Designing an antibody Fv against UPF0102 protein USCGTAYLOR_00065

The target is USCGTAYLOR_00065, a UPF0102 family protein from Gammaproteobacteria.

Target sequence: MKTGERGAWAESIALRYLGARGLRLLTRNYRCLAGEIDIVMKDNDTLVFIEVRYRASTDYGSPLETINHTKQTRILKTASHYLLTHRMSTGHAPCRFDVVVVTGVKPCTEWIKAAFQA

Starting Fv: VH: EVQLVQSGAEVKKPGASVKVSCKASGYTYTNDFVYWVRQAPGQGLEWIGEIFTSADFINFNEKFKSRATLTVDTSTSTAYLELSSLRSEDTAVYYCARFQGMAYWGQGTLVTVSS VL: DIQMTQSPSSLSASVGDRVTITCKASQNIKDDLAWFQQKPGKAPKGLIRSASTLYSGVPSRFSGSGSGTDFTLTISSLQPEDFATYYCQQFRSFPVTFGQGTKVEIK

Co-folded model of the target and the binder:
Amino acid sequence: MKTGERGAWAESIALRYLGARGLRLLTRNYRCLAGEIDIVMKDNDTLVFIEVRYRASTDYGSPLETINHTKQTRILKTASHYLLTHRMSTGHAPCRFDVVVVTGVKPCTEWIKAAFQA
Amino acid sequence: EVQLVQSGAEVKKPGASVKVSCKASGYTYTNDFVYWVRQAPGQGLEWIGEIFTSADFINFNEKFKSRATLTVDTSTSTAYLELSSLRSEDTAVYYCARFQGMAYWGQGTLVTVSS
Amino acid sequence: DIQMTQSPSSLSASVGDRVTITCKASQNIKDDLAWFQQKPGKAPKGLIRSASTLYSGVPSRFSGSGSGTDFTLTISSLQPEDFATYYCQQFRSFPVTFGQGTKVEIK
């Protein structure tokens, strides 16, 4: 499976997982000039912007991956664009930035709520 | 209100195939998964597999992978499970389900495989 | 595959009793566990997601607890409509797996 196919696969796995956790999908692969957001969902009244990360395994002492500051900045700017563009539907809903890590081929999913702040 | 309506009961001979449909109504199309689960008489629940409604992702329980086909017709909001090379142990009620905020299940389709 | 083992397989109880059903996972699934209720001749119905979160419309007498490998469904005051079979399900890893079920009969 090529890198792009693995990324799309991981996003579908994350979406499946978060749906099972009760979140409702609003948009996938939201893009603007500032960057992109993999998944936008609702957790009850909270608007959630989700970054999906794939890793092949957690073999021996694998640290948890983090989103570097440059990527975080791009996500924050893209989320701001989303809120402005969708103001009529989002109102003043609280926002959250989550990370989902998909590991391996079975796979295993780890959800990190509020992984970083605006 | 969201409803998942499945096709009617089927009676099949060993070696045949069956195709069960699951139509969503009262539901606005979204990218989501349709799950397939079966239950043999007097037995528990067994996950067969799942398909994303855009048909860009399919995941199977390995037990069924060689015999099961999952498809979706997005124009009719209908998902399909086809199971080939039927055996008597495939006699079960087959359910579809969708999860998006809430858990939605179809009414079930009894498939009877008898020689 | 992650095996889910429920206990007991069946039980009989009176209206008003506190009923506890356990579910054990063969591997750590954190809180990626759901509970379903199934009445005879009916499709399953979601009760609990994420180990302890009730689906909308589920009566507050139902509660879930646990994380890791050991999970519990509790009905604080059993009602006649609670006669059903209860299943746990893990959704952390593929394949998705269910417990074998616990049948609750009302005396």
């Amino acid at each position: 499976m090529k890198t792009g196919e693995r990324g799309a696969w991981a996003e579908s796995i994350a979406l499946r997982y978060l749906g099972a956790r009760g979140l409702r999908l609003l948009t996938r692969n939201y893009r603007c000039l500032a960057g992109e957001i993999d998944i936008v969902m609702k957790d009850n009244d909270t608007l959630v912007f989700i970054e999906v990360r794939y890793r092949a395994s957690t073999d021996y002492g694998s640290p948890l991956e983090t989103i570097n500051h440059t990527k975080q900045t791009r996500i924050l700017k893209t989320a701001s664009h989303y809120l402005l563009t969708h103001r009529m539907s989002t109102g003043h809903a609280p926002c959250r930035f989550d990370v989902v890590v998909v590991t391996g081929v079975k796979p295993c999913t780890e959800w990190i709520k509020a992984a970083f702040q605006a | 209100e969201v409803q998942l309506v499945q096709s009617g009961a089927e009676v099949k001979k060993p070696g045949a195939s069956v195709k069960v449909s699951c139509k969503a109504s009262g539901y606005t199309y979204t990218n989501d998964f349709v799950y397939w689960v079966r239950q043999a008489p007097g037995q528990g629940l067994e996950w067969i597999g799942e398909i994303f409604t855009s048909a860009d992702f399919i995941n199977f329980n390995e037990k069924f992978k060689s015999r099961a086909t999952l498809t979706v017709d997005t124009s009719t909001s209908t998902a399909y499970l086809e199971l080939s090379s039927l055996r008597s142990e495939d006699t079960a009620v087959y359910y579809c389900a969708r999860f998006q905020g809430m858990a939605y299940w179809g009414q079930g389709t009894l498939v009877t495989v008898s020689s | 595959d992650i095996q889910m083992t429920q206990s007991p397989s069946s039980l009989s109880a009176s209206v008003g009793d506190r009923v506890t059903i356990t579910c054990k996972a063969s591997q750590n699934i954190k809180d990626d566990l759901a509970w379903f209720q199934q009445k005879p001749g009916k499709a399953p119905k979601g009760l609990i997601r994420s180990a302890s979160t009730l689906y909308s419309g589920v009566p507050s007498r139902f509660s879930g607890s646990g994380s890791g490998t050991d999970f519990t469904l509790t009905i604080s005051s059993l009602q006649p409509e609670d006669f059903a079979t209860y299943y746990c399900q893990q959704f952390r890893s593929f394949p998705v797996t269910f417990g074998q079920g616990t049948k609750v009969e009302i005396k």

The site centers on a target helix displaying Ile13, Leu15, Arg16, Tyr17, Ala20 and Arg21, with neighboring strands and loops supplying Leu25, Arg28, Pro107 and Glu110. Binder residues are marked HC (heavy chain) or LC (light chain), and unmarked residues are the target's. Numbering is sequential along each chain. All structures and effects on binding here are a prediction model's presumably sensible estimates, and none has been measured.

Round 1. The starting design is the current lead, and with HC F57Q, LC F91W and LC F94Y it ranks worse. HC Phe57 lies against Trp9, Ser12 and Ile13, whereas glutamine retains only Ser12. Both new LC rings preserve their predecessors' contacts. Lost hydrophobic packing is a plausible cause, though the three effects can't be separated.

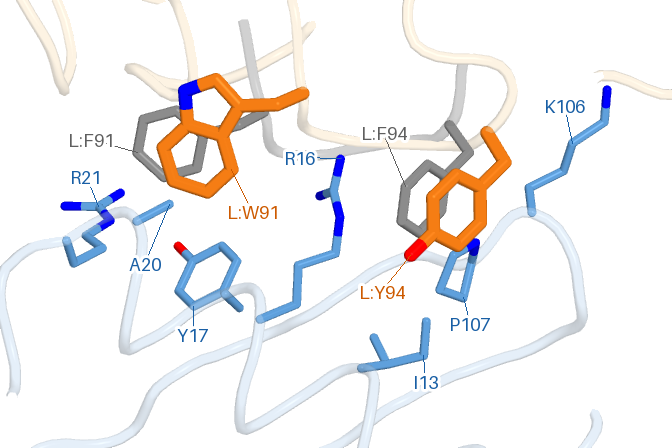
LC F94Y and LC F91W near Ile13, Arg16, Tyr17, Arg21 and Pro107, with old side chains gray, new ones orange and target residues blue. These views use one predicted model apiece and draw its polar contacts as dashes; a bond that most other predictions lack is treated as absent in the text.

Round 2. HC F57Y, LC F91Y and LC F94W make predicted binding much weaker. All three original phenylalanines rest on the target helix, and the variant can't be placed reliably. The two CDR-L3 positions may have little room for added bulk, but no new contacts are available to check that.

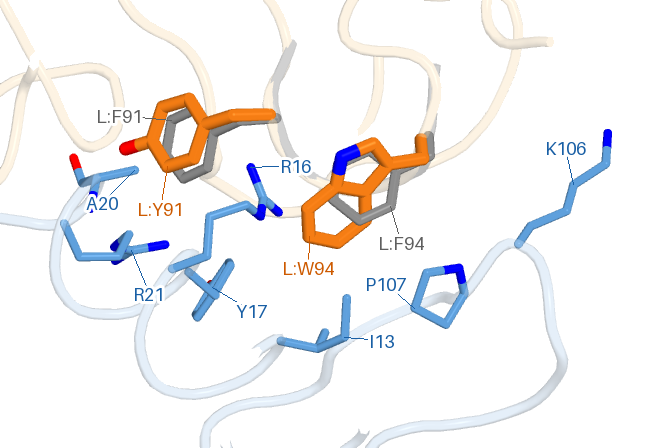
LC F94W and LC F91Y overlaid on the earlier pose, beside Ile13, Arg16, Tyr17, Arg21 and Pro107.

Round 3. LC R49Q has a negative predicted effect. This framework arginine hydrogen bonds to the Arg21 backbone and leans on Arg21 and Gly22. Glutamine only grazes them, probably because it is too short.

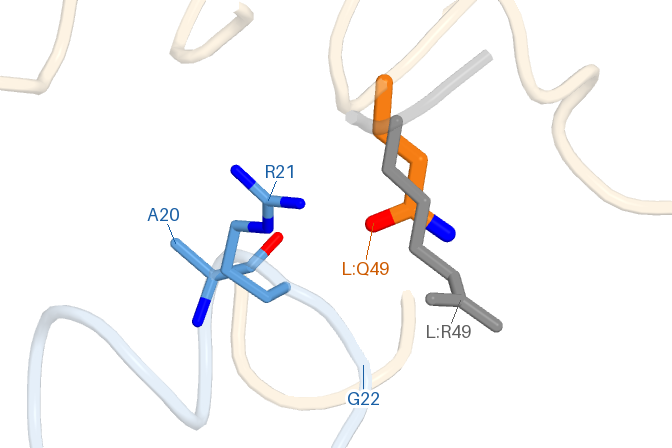
LC R49Q beside Ala20, Arg21 and Gly22.

Round 4. With HC Y35E, HC D56T and LC Y55G, predicted affinity falls sharply. In the current lead, HC Tyr35 lies against Arg16, HC Asp56 pairs with Arg28, and LC Tyr55 brushes Ala20. The variant has no dependable binding geometry, so the contribution of each mutation stays unclear.

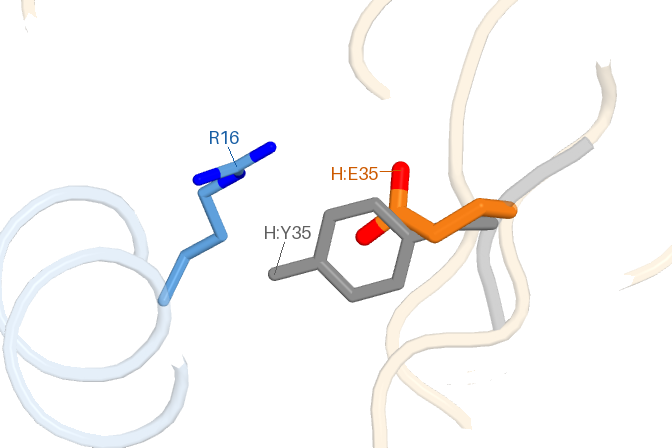
HC Y35E beside Arg16.

Round 5. LC D32A is predicted to weaken binding greatly. The CDR-L1 aspartate sits against Tyr17, hydrogen bonds to it and forms a salt bridge with Arg21. Alanine can supply neither polar interaction, which likely explains why the complex is no longer modelled with confidence.

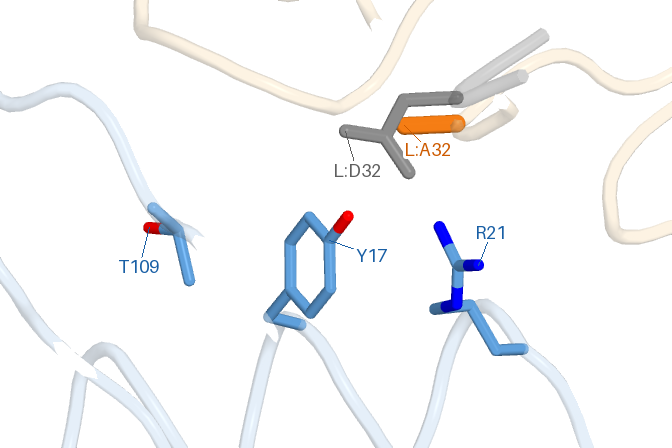
LC D32A with Tyr17, Arg21 and Thr109.

Round 6. HC V34I leaves predicted binding about the same and isn't kept. Neither side chain at this CDR-H1 position consistently touches the target.

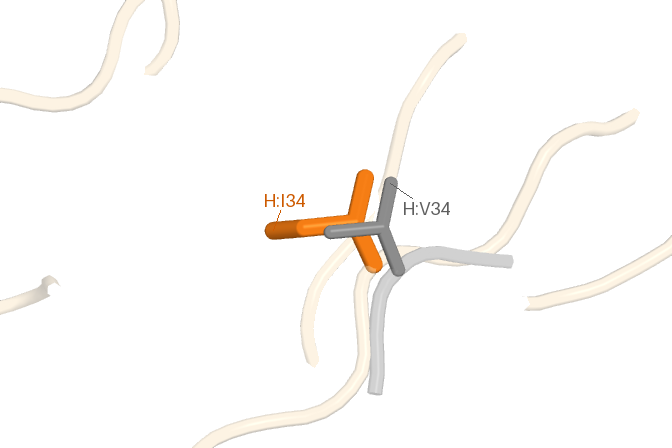
HC V34I, with no target residue near enough to draw.

Round 7. Combining HC F57Y, HC Q100M and LC K30R ranks better and gives a new current lead. The tyrosine preserves the packing on Trp9, Ser12 and Ile13, and the arginine preserves the salt bridge to Glu110. In CDR-H3, HC Gln100 rests on Arg24, while methionine reaches Leu15 and Gly19 instead. HC Phe33 also picks up Leu15. Covering that leucine may be the benefit, although no mutation is tested alone.

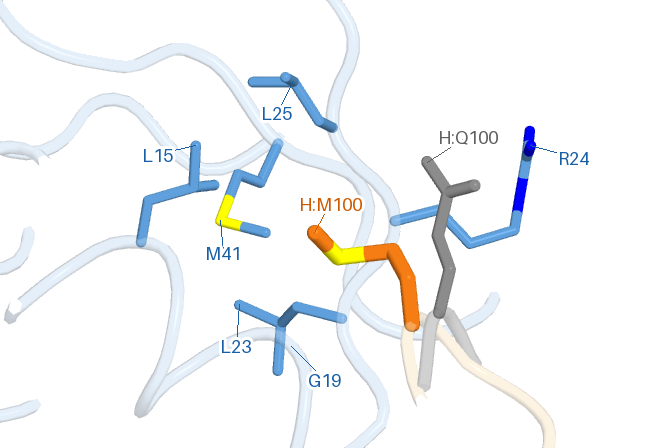
HC Q100M among Leu15, Gly19, Leu23, Arg24, Leu25 and Met41.

Round 8. The predicted effect of HC Y57F, LC D32S and LC V96L is strongly negative, and no trustworthy pose emerges. The HC mutation merely restores the starting residue, and LC Val96 only skims Arg16. Given round 5, the likeliest cause is losing the LC Asp32 carboxylate that engages Tyr17 and Arg21.

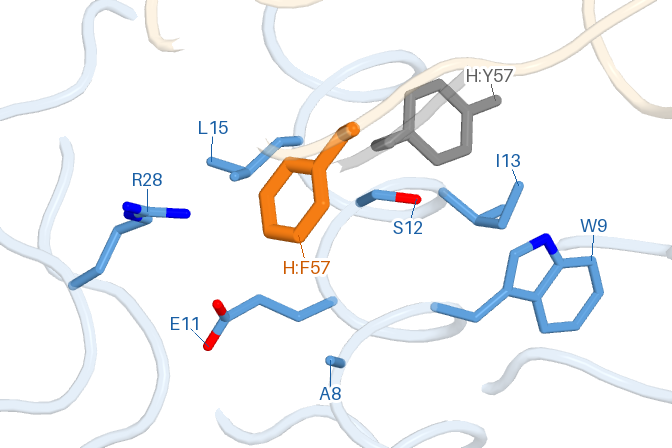
HC Y57F near Trp9, Ser12, Ile13, Leu15 and Arg28.

Round 9. With HC N31D and LC S93Y, predicted affinity rises, and both join the current lead. The contacts don't explain it: HC Asp31 touches Leu25 more lightly than asparagine does, LC position 93 has no persistent contact either way, and HC Tyr57 loses Trp9.

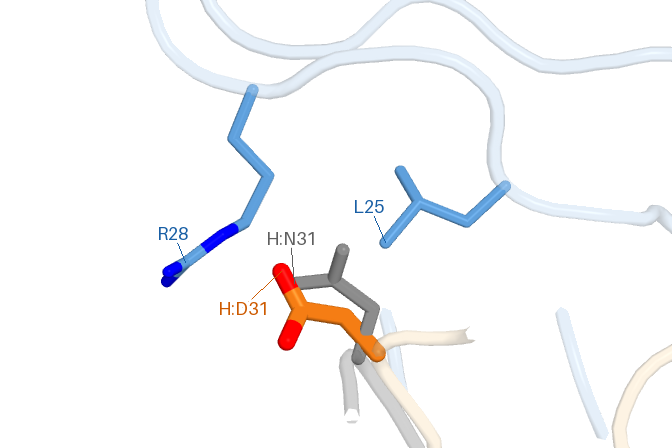
HC N31D beside Leu25 and Arg28.

Round 10. HC A103I is predicted to strengthen binding and is carried forward. Neither residue steadily contacts the target, but nearby HC Phe99 now settles against Arg16 and Ala20. The larger, branched side chain may support CDR-H3 in a shape that fits the helix better.

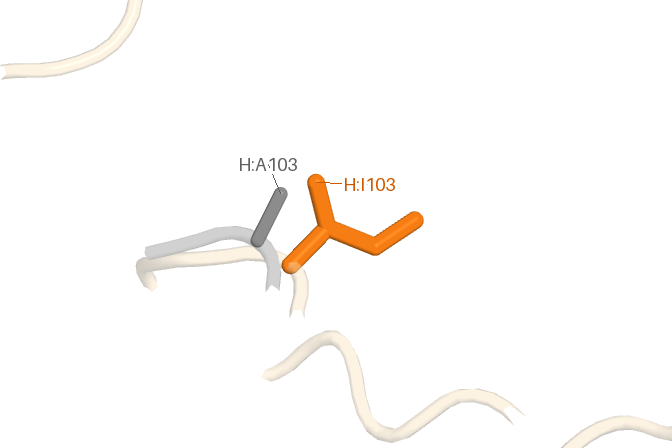
HC A103I, with no target residue within drawing distance.

Round 11. LC F94S ranks far worse than the current lead. The phenylalanine spans Ile13, Arg16 and Pro107, while serine holds only Pro107, adding a backbone hydrogen bond there. The HC Asp56 bridge to Arg28 and the HC Gly101 bond to Gly19 also disappear. New contacts, including a salt bridge from LC Asp1 to Lys106, apparently can't replace the ring.

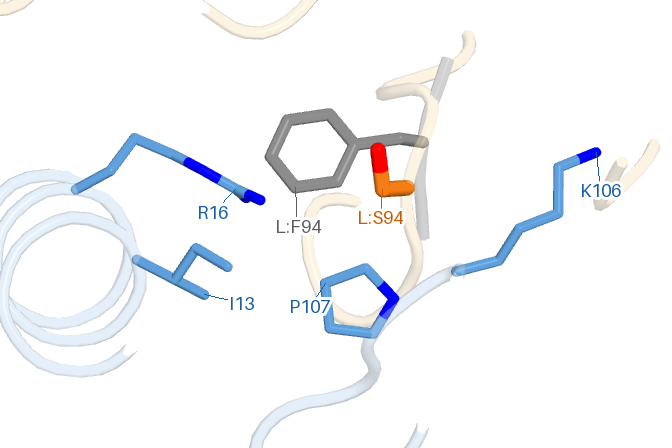
LC F94S with Ile13, Arg16, Lys106 and Pro107.

Round 12. Predicted binding is much weaker with LC R30N and LC F91G. LC Arg30 by now has only a glancing contact with Glu110 to lose. LC Phe91, however, nestles against Tyr17, Ala20 and Arg21 and hydrogen bonds to Arg16 through its backbone. Glycine leaves just a faint touch on Arg16, so the missing ring probably dominates.

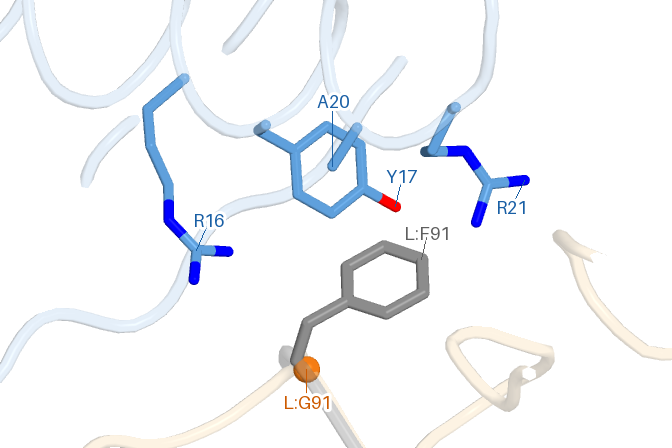
LC F91G with Arg16, Tyr17, Ala20 and Arg21.

Round 13. HC F52L with HC D56G has a roughly neutral predicted effect, and the current lead stays. CDR-H2 gives up its aromatic packing on Leu15 and Arg28 along with its salt bridge to Arg28. HC Asp31 pairs with that arginine instead, which may compensate.

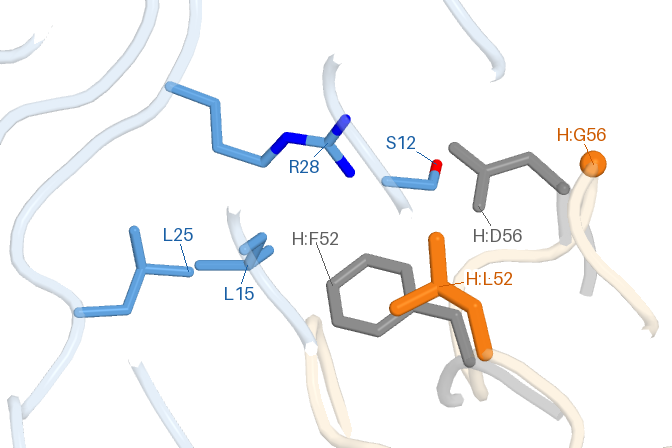
HC F52L and HC D56G near Ser12, Leu15, Leu25 and Arg28.

Round 14. After HC Y57N, HC G101S and LC S50G, predicted affinity falls steeply. The asparagine keeps Ser12 but loses Ile13, the HC Gly101 backbone bonds to Gly19 and Leu23 vanish, and so does the LC Ser50 bond to Arg21. HC Met100 also leaves Leu15 and Leu25, and HC Asp56 leaves Arg28. CDR-H3 may need glycine to approach closely, but any of the three mutations could contribute.

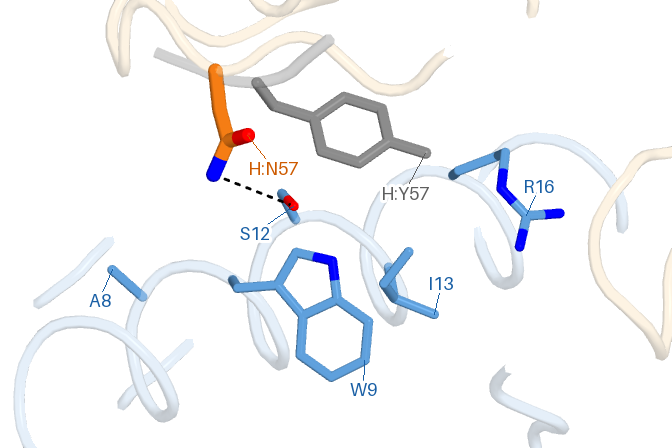
HC Y57N near Trp9, Ser12, Ile13 and Arg16.

Round 15. HC Y29G ranks about the same and isn't adopted. The tyrosine only brushes Leu25, so losing that contact seems to cost little.

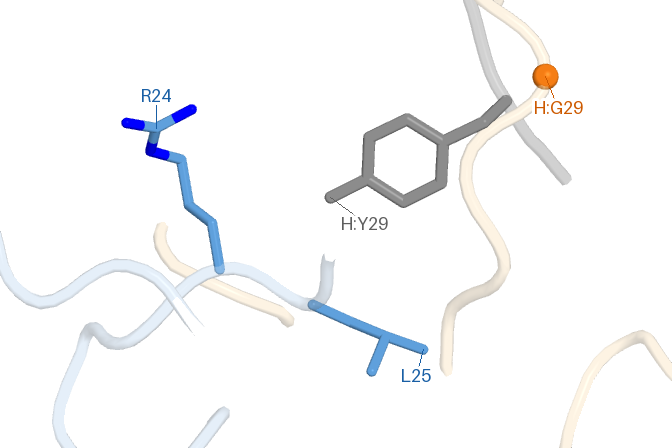
HC Y29G beside Arg24 and Leu25.

Round 16. LC S50R is predicted to weaken binding. Serine hydrogen bonds to Arg21. The new arginine bonds to the Arg21 backbone and forms a salt bridge with Asp43, but it brings positive charge close to Arg21 and Lys113, and LC Arg49 loses its own bond to that backbone. Repulsion and competition probably outweigh the new ion pair.

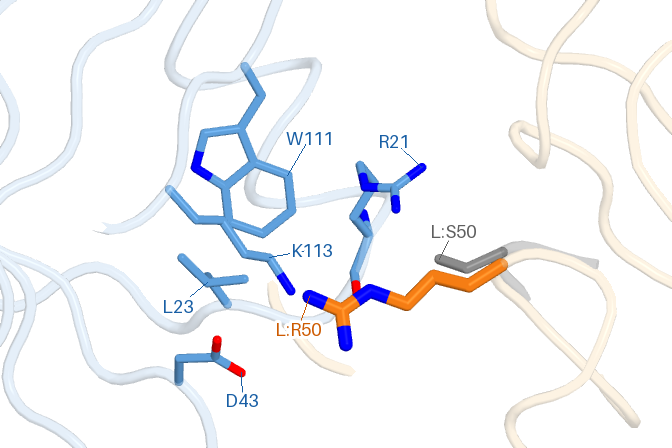
LC S50R with Arg21, Leu23, Asp43, Trp111 and Lys113.

Round 17. For LC D32Y, the predicted effect is negative. Tyrosine still lies against Tyr17 and adds a bond to the Thr109 backbone, but lacks aspartate's Tyr17 hydrogen bond and Arg21 salt bridge. LC Ser50 and LC Arg92 lose hydrogen bonds too. Retained packing may explain why the penalty is smaller than in the alanine and serine variants.

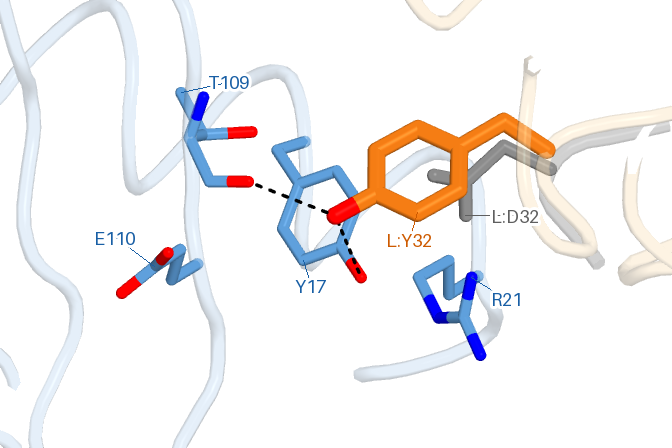
LC D32Y with Tyr17, Arg21, Thr109 and Glu110.

The best design overall comes from round 10, carrying HC N31D, F57Y, Q100M and A103I plus LC K30R and S93Y. It ranks far better than the start, and its interface is predicted with confidence.

Final Fv: VH: EVQLVQSGAEVKKPGASVKVSCKASGYTYTDDFVYWVRQAPGQGLEWIGEIFTSADYINFNEKFKSRATLTVDTSTSTAYLELSSLRSEDTAVYYCARFMGMIYWGQGTLVTVSS VL: DIQMTQSPSSLSASVGDRVTITCKASQNIRDDLAWFQQKPGKAPKGLIRSASTLYSGVPSRFSGSGSGTDFTLTISSLQPEDFATYYCQQFRYFPVTFGQGTKVEIK

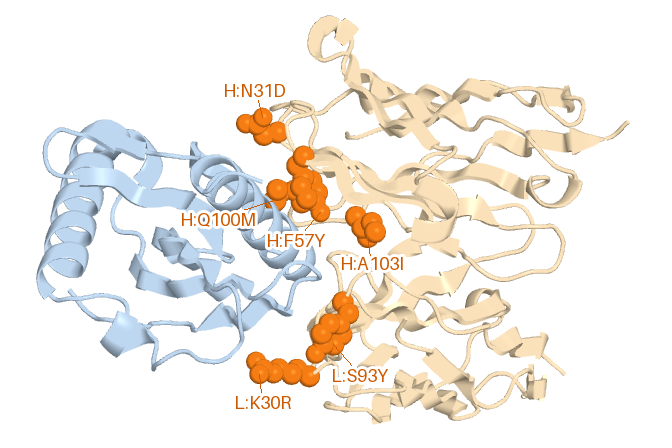
The whole final complex, with the target pale blue, the binder pale orange and side chains that differ from the start as orange spheres.

The predictions favor a binder that covers the helix with hydrophobic groups and gives its arginines acidic partners. The clearest single-mutation evidence supports an aspartate at LC 32 for Tyr17 and Arg21, a ring at LC 94 across Ile13, Arg16 and Pro107, a long hydrogen bond donor at LC 49, and isoleucine at HC 103. Combined mutations suggest keeping aromatics at LC 91 and HC 57, methionine at HC 100 against Leu15 and Leu25, and glycine at HC 101. HC Glu50 pairs with Arg16 and LC Asp31 with Arg21, though neither is varied, and Arg28 appears to accept an acid from either HC 56 or HC 31. The predictions argue against stripping the CDR-L3 rings, removing the LC 32 carboxylate, or adding positive charge at LC 50 beside Arg21.